Side-chain replacements in a minibinder against the Mycoplasma pneumoniae RNA polymerase delta subunit

A binder for this site has to cover aromatic and aliphatic side chains while accommodating the charged and polar groups between them, which are costly to bury without a partner. The site is mostly helical and belongs to the probable DNA-directed RNA polymerase subunit delta of Mycoplasma pneumoniae.

Target sequence: MQVEYLDLISQAKEIAETQFKAEPFSFDAIWKEVVKHFKISKQDEPNLISRFYQDFLEDPNFVYLGERNWKLRDFMKFDEWNKISQAMFVTKEIFEEGYEDLSNKKKENEEEVNDFIMGNDGDDNSTGDEIVQGLINDFRDDNQ

The starting binder has 64 residues in three helices: SYTLRDAIADVLEIAVLSWYYGDSEDTTADKFADLIYDLLDRGFSKKEITYVARIFRITMRQLQ

Modelled complex:
Amino acid sequence: MQVEYLDLISQAKEIAETQFKAEPFSFDAIWKEVVKHFKISKQDEPNLISRFYQDFLEDPNFVYLGERNWKLRDFMKFDEWNKISQAMFVTKEIFEEGYEDLSNKKKENEEEVNDFIMGNDGDDNSTGDEIVQGLINDFRDDNQ
Amino acid sequence: SYTLRDAIADVLEIAVLSWYYGDSEDTTADKFADLIYDLLDRGFSKKEITYVARIFRITMRQLQ
Repeated sequence: MQVEYLDLISQAKEIAETQFKAEPFSFDAIWKEVVKHFKISKQDEPNLISRFYQDFLEDPNFVYLGERNWKLRDFMKFDEWNKISQAMFVTKEIFEEGYEDLSNKKKENEEEVNDFIMGNDGDDNSTGDEIVQGLINDFRDDNQ
Repeated sequence: SYTLRDAIADVLEIAVLSWYYGDSEDTTADKFADLIYDLLDRGFSKKEITYVARIFRITMRQLQ
């Protein structure tokens, strides 16, 4: 079996620079353009799309605007930056600072606890099943 | 060895593939629960698991 090396994220940046420019785009839209450029088969898409999404999130050139919209950093206006700071910081914190804190066992992450744990008022002796059910309930509530 | 960064990559994969295949909420929830049980078995703390779950919820909102 032959493995082809595809630089999907570099092409995504090229597409965003030349086709979308200052217009917001969805992840689906840019993925479809990457697929079209490299002629990625439907069989191969599931093998590549997750890694591409992870690389996309880590790339500082792609800025999340909310409501499924993204934009290149170079096309951001000053007022657009002011509107999005919270969402952007959470995404970057997850991959850069939040990960480092947990790995090093430092006492940072109070913000994360408040965002996910409902009622940080008691000590928590939850069982594994209770933890899982609580997290599943949170996910389902998001979809209501 | 399996790290928090690996858990983050795994939960992102669940979210992206659930979106890509159009999985039902129940199917997606089952896959998510399986990962959380695996993290518990591996000895991840509740704080680490909550952090991974936050990434999952953010990602699902960004994709859906």

All structures here are modeled, so every effect on binding is a prediction and not a measurement. Each round makes one or more replacements in the working design, the best binder so far, and compares the variant with it.

Round 1 examines E25L + R57K, and the predicted result is parity with the working design. In binder helix 2, Leu25 stays against target Phe139 and Asn143 but cannot form the glutamate's salt bridge to Arg140. In helix 3, Lys57 keeps the arginine's bridge to target Asp138 and loses that to Asp142. These lost charge pairs appear dispensable, and the starting design is kept.

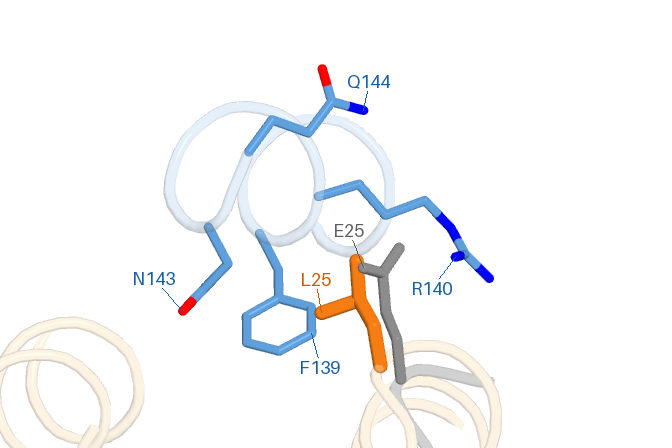
Close-up of E25L, with the old side chain in gray, the new one in orange, and target Phe139, Arg140, Asn143 and Gln144 in blue. Here and below, any dashes link polar atoms that lie close in one sampled model; only those that persist from model to model count as bonds in the text.

In round 2, the modeled grip of K47T + Y51K + Q64D is about as tight as before. In helix 3, position 51 trades aromatic packing against target Gly98 and Leu102 for a hydrogen bond to the Glu93 backbone, which may compensate. Binder Thr47 only grazes the target, and terminal Asp64 preserves a backbone hydrogen bond to target Arg68. None is adopted.

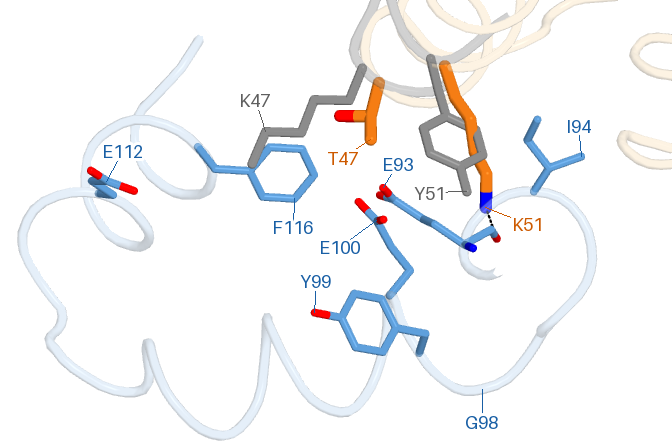
Y51K + K47T, with target residues including Glu93, Gly98 and Glu100.

For round 3, the calculations indicate that Y20F + A53F + I55Q strongly disfavors complex formation. In the working design, binder Tyr20 hydrogen-bonds to target Glu45 and covers Pro46 and Ile49, binder Ala53 meets target Leu135, and binder Ile55 has no consistent partner. Losing the hydroxyl or crowding position 53 could be responsible, but the variant cannot be placed reliably on the target, so the cause remains open. It is discarded.

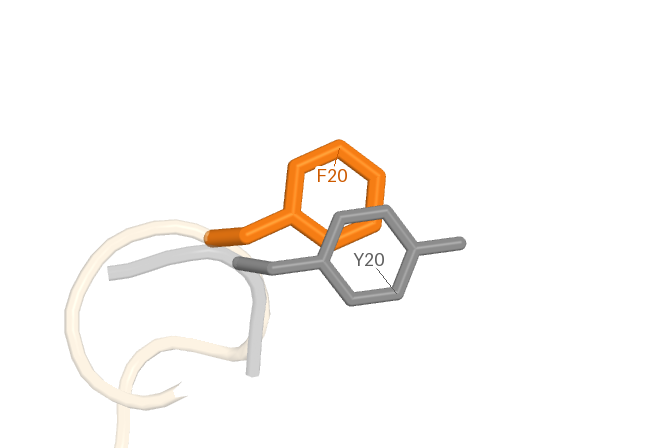
Y20F, with the previous binder superimposed on the new pose.

The A9S variant of round 4 is slightly improved in predicted binding. Ala9, in binder helix 1, hydrogen-bonds to target Gln54 through its backbone. Serine keeps that interaction and also reaches Gln54 with its hydroxyl. The gain plausibly comes from satisfying a polar neighbor with very little added bulk. A9S enters the working design.

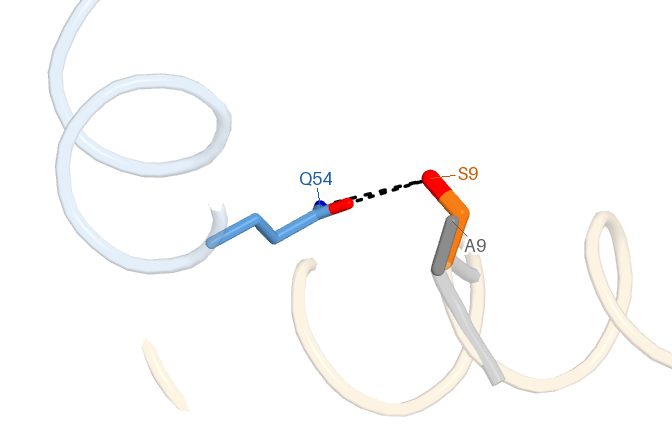
A9S beside target Gln54.

Introducing I55L in round 5 keeps the predicted affinity about the same. Ile55 of binder helix 3 rests against target Ile94 in the current model, and leucine shifts to the adjacent Phe95. Exchanging one nonpolar contact for another seems an even trade, and isoleucine stays.

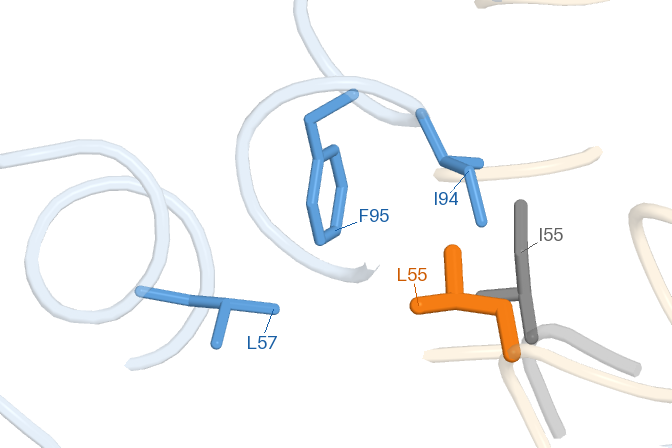
I55L with target Leu57, Ile94 and Phe95.

For L12V + A33W, in round 6, binding is expected to fall. Leu12 in binder helix 1 reaches target Gln54, Leu57 and Phe95, whereas the shorter valine meets Tyr53 and Gln54. In helix 2, tryptophan gives up the alanine's contact with target Ile136 and lies across Asp129, Val132 and Gln133. Reduced hydrophobic reach at position 12 or excess bulk at 33 could explain the loss, and neither replacement is kept.

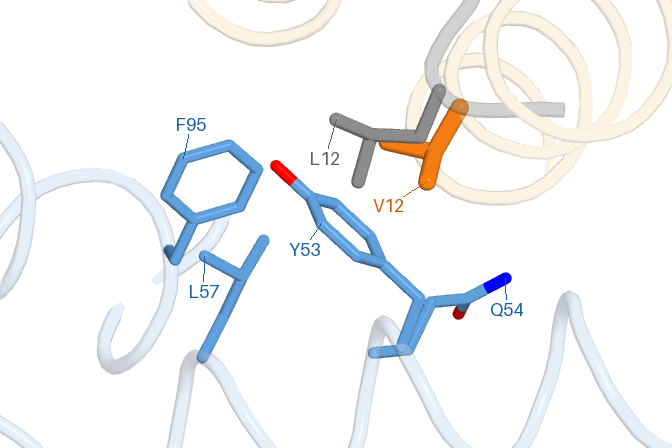
L12V with target Tyr53, Gln54, Leu57 and Phe95.

Round 7 examines S9L + L17A + A53V, and the computed result is a large loss, with no dependable bound arrangement. Binder Leu9 lacks the hydroxyl that bonded to target Gln54, binder Ala17 lacks most of the side chain that covered target Pro46, and binder Val53 adds branching where alanine met target Leu135. Any of these may contribute. The working design is unchanged.

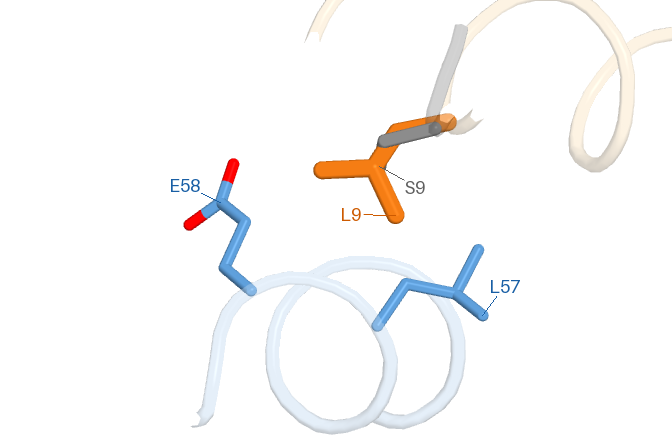
S9L with target Leu57 and Glu58, the previous binder superimposed on the new pose.

In round 8, the predicted grip of A29T + A33E + I58F is slightly tighter than before. Ile58 in binder helix 3 has no regular partner, but phenylalanine reaches target Tyr64, Trp70 and Val90, a patch chemically suited to a ring. In helix 2, Thr29 keeps target Ile136 and loses Phe139, while binder Glu33 adds contact with target Val132. The new packing may outweigh the accompanying loss of salt bridges to target Arg140, although no replacement is tested alone. All three are carried forward.

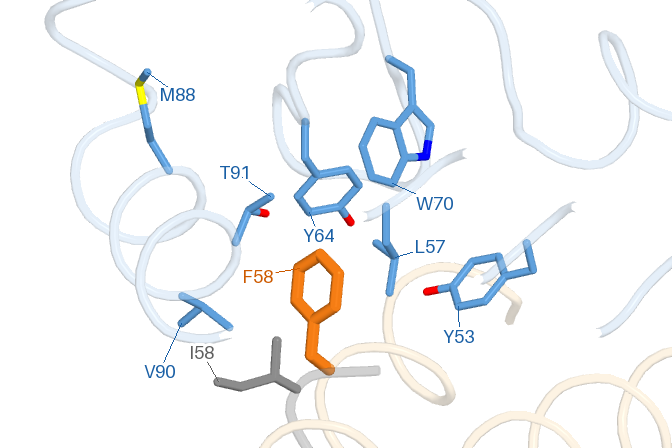
I58F with target residues including Tyr64, Trp70 and Val90.

The I36L + Q62A variant of round 9 is improved in modeled binding. In helix 2, Leu36 spans target Val132 and Leu135, where isoleucine in the preceding model meets only Val132. In helix 3, Ala62 remains against target Tyr64 but gives up the glutamine's hydrogen bonds to Tyr53 and Trp70. Leucine may fit the aliphatic surface better, or those bonds may scarcely repay the cost of burying an amide. Both replacements join the working design.

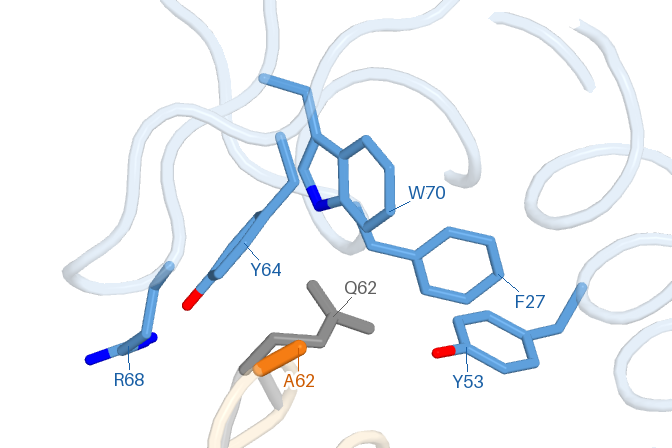
Q62A with target Phe27, Tyr53, Tyr64, Arg68 and Trp70.

Introducing V16Q + L36R in round 10 sharply lowers the predicted affinity. Val16 in binder helix 1 sits against target Ile49, Ser50 and Tyr53, and binder Leu36 against target Val132 and Leu135. The variant yields no trustworthy complex, but placing an amide and a positive charge on these largely nonpolar surfaces is a likely cause. The pair is dropped.

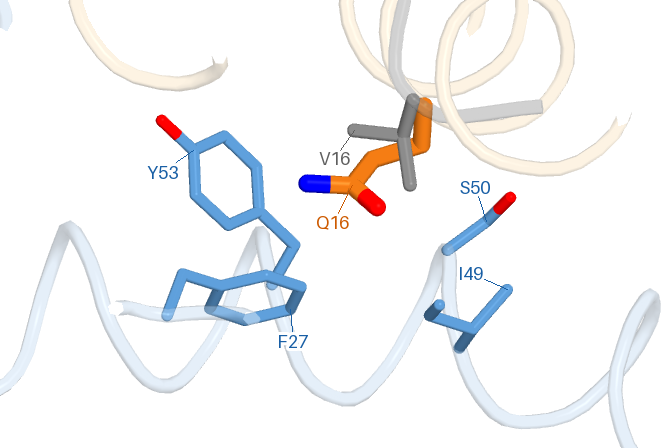
V16Q with target Phe27, Ile49, Ser50 and Tyr53.

For I8V + Q64N, in round 11, binding is expected to hold. Val8 in binder helix 1 retains the isoleucine's contact with target Tyr99 and also meets Phe95. At the binder's end, Asn64 makes a backbone hydrogen bond to target Arg68, which the glutamine only brushes in the working design. These additions bring no evident benefit, and neither replacement is retained.

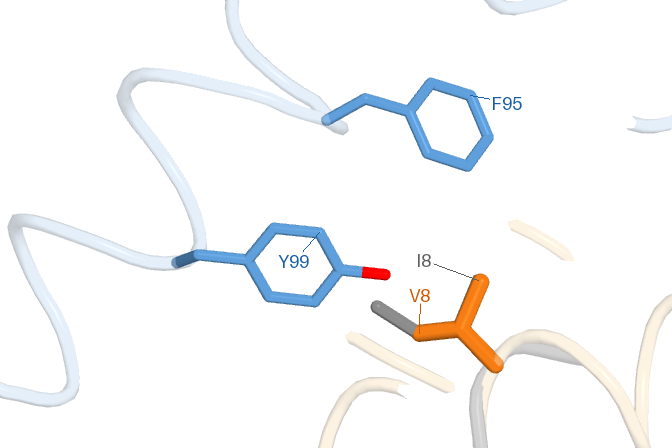
I8V with target Phe95 and Tyr99.

Round 12 examines R5F + T28W + K47M, and the predicted result is parity. In helix 1, Phe5 loses the arginine's salt bridge to target Glu58 and its contact with Tyr99. Binder Trp28 meets target Phe139 as threonine does, while binder Met47 takes a previously marginal position into contact with target Leu102, Lys105 and Lys106. Gains and losses may cancel, and the working design stands.

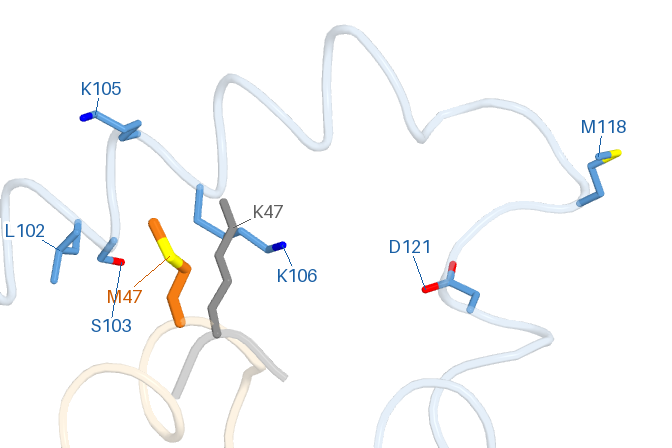
K47M with target residues including Leu102, Lys105 and Lys106.

In round 13, the computed grip of R61K is no tighter or looser than before. Arg61 in binder helix 3 only skims target Tyr64, Arg68 and Asp142, whereas lysine forms a salt bridge with Asp142. Competition from water may leave such a pair with little net value. Arginine stays.

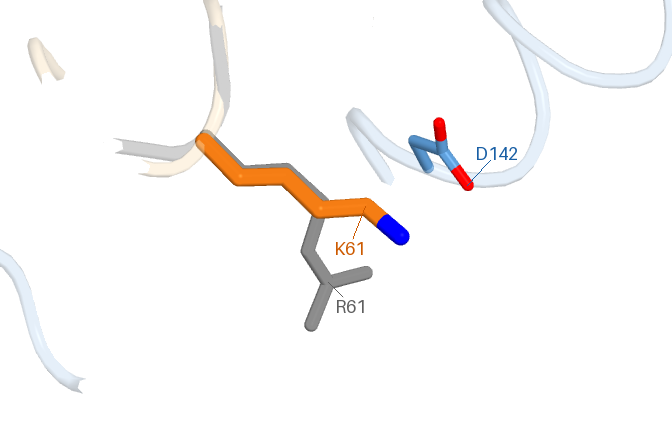
R61K beside target Asp142.

For round 14, the calculations indicate that R54Q is roughly neutral toward complex formation. Arg54 in binder helix 3 lies against target Ile117, and the shorter glutamine finds no lasting partner. The arginine's contact either contributes little or is offset elsewhere, for example by a new salt bridge from binder Arg5 to target Glu100. The replacement is not kept.

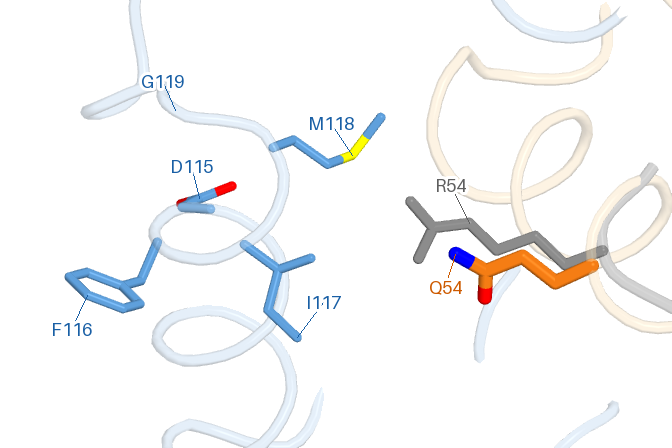
R54Q with the target segment from Asp115 to Gly119.

The E13T variant of round 15 is essentially unchanged in predicted binding. Threonine in binder helix 1 preserves the glutamate's contact with target Ser50 and adds a hydrogen bond to it. The contacts do not explain why a new hydroxyl bond accompanies a gain at binder position 9 and none here. Glutamate remains.

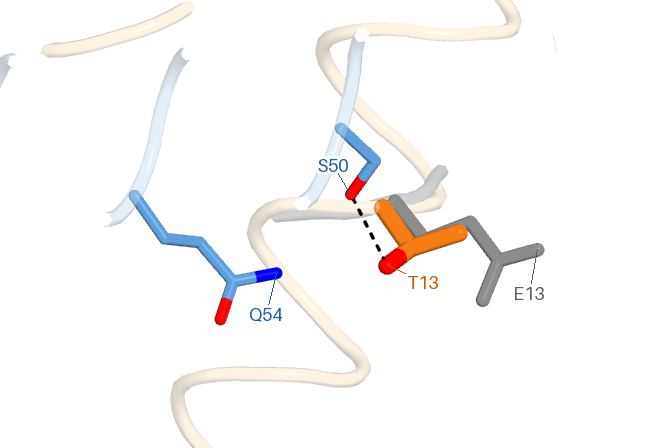
E13T with target Ser50 and Gln54.

Introducing R57Y + R61K in round 16 keeps the modeled affinity about level. Binder Tyr57 forfeits the arginine's salt bridges to target Asp138 and Asp142, but stays against Phe139 and hydrogen-bonds to the Leu135 backbone. Binder Lys61 again pairs with target Asp142. Since R61K alone is neutral, position 57 appears not to need a charge, at least with lysine nearby. Neither is adopted.

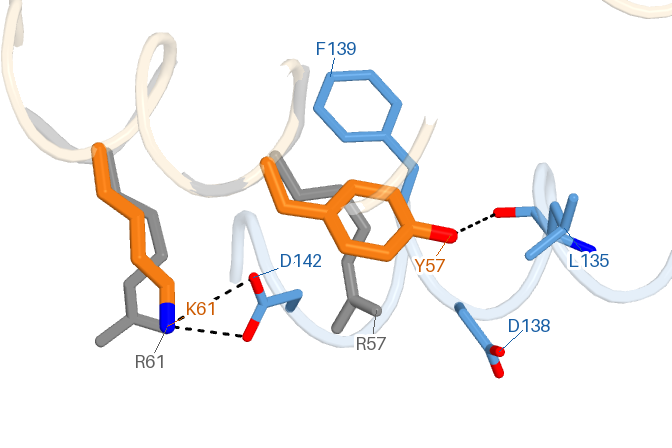
R57Y + R61K with target Leu135, Asp138, Phe139 and Asp142.

For V16Q + T29M, in round 17, binding is expected to fall steeply, and no reliable complex emerges. Binder Thr29 makes only glancing contact with target Ile136, Phe139 and Arg140, while binder Val16 is seated against target Ile49, Ser50 and Tyr53. V16Q now accompanies a large loss with two different partners, which implicates the longer, polar glutamine without isolating it. The variant is discarded.

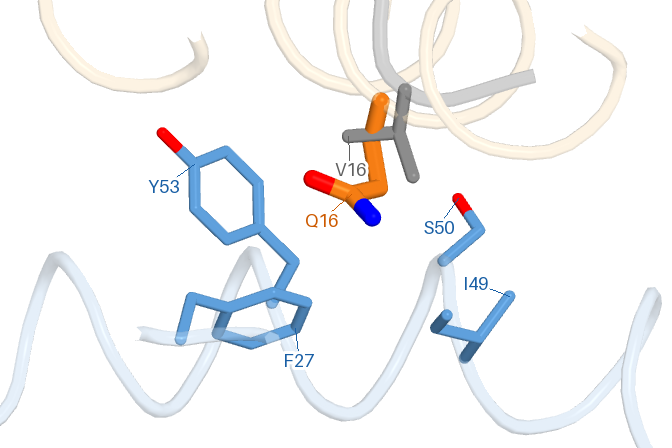
V16Q among target Phe27, Ile49, Ser50 and Tyr53.

In round 18, the predicted grip of V16F + E33T is far looser than before. Binder Phe16 keeps the valine's partners and adds target Phe27, but binder Ser9 loses its hydrogen bond to target Gln54, and binder Leu12 leaves target Leu57. This suggests that the ring displaces helix 1. Binder Thr33 also lacks the glutamate's hydrogen bond to target Gln133 and may share responsibility. Neither is kept.

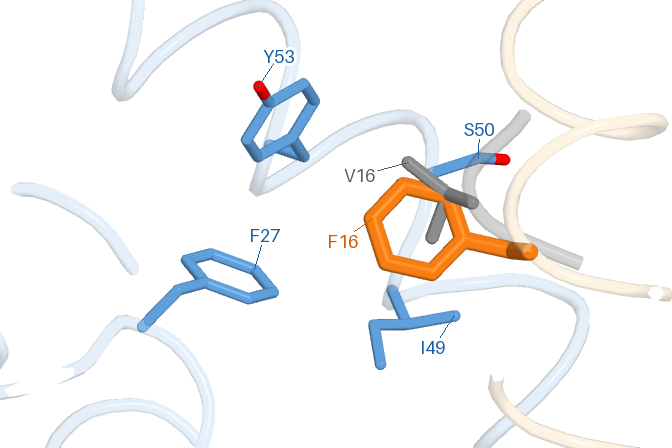
V16F with target Phe27, Ile49, Ser50 and Tyr53.

The best design overall is that of round 9, carrying A9S + A29T + A33E + I36L + I58F + Q62A. It is predicted to bind far better than the start, and its interface is modeled with confidence.

Final sequence: SYTLRDAISDVLEIAVLSWYYGDSEDTTTDKFEDLLYDLLDRGFSKKEITYVARIFRFTMRALQ

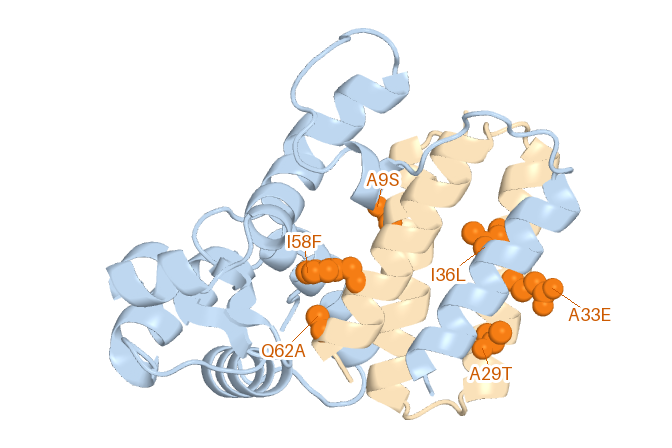
The final complex, with the target in pale blue, the binder in pale orange, and side chains that differ from the start as orange spheres.

Along binder helix 1, the predictions favor closely sized side chains: serine at position 9 for target Gln54, leucine at 12 for target Tyr53 and Leu57, and compact, nonpolar valine at 16 for target Ile49 and Tyr53. Binder Leu17, Trp19 and Tyr20 extend this face over target Phe27, Pro46 and Ile49. In helices 2 and 3, the favored combination has leucine at 36 against target Val132 and Leu135, glutamate at 33 bonded to target Gln133, phenylalanine at 58 against target Leu57 and Tyr64, and alanine at 53 and 62. Binder Phe32, Phe56 and Met60 gather around target Phe139 but are never varied. Among these preferences, only the serine rests on a single replacement; the rest are inferred from combinations or from the modeled contacts.

The predictions weigh against glutamine or a large ring at binder position 16 and, less certainly, against enlarging Ala53, shortening Leu12 or placing a charge at 36. Binder positions 5, 13, 25, 47, 54, 57, 61 and 64 tolerate the replacements tried, and rearranging their salt bridges and hydrogen bonds brings little predicted gain. What the models favor for this target is a well-fitted nonpolar interface, with small side chains where space appears limited.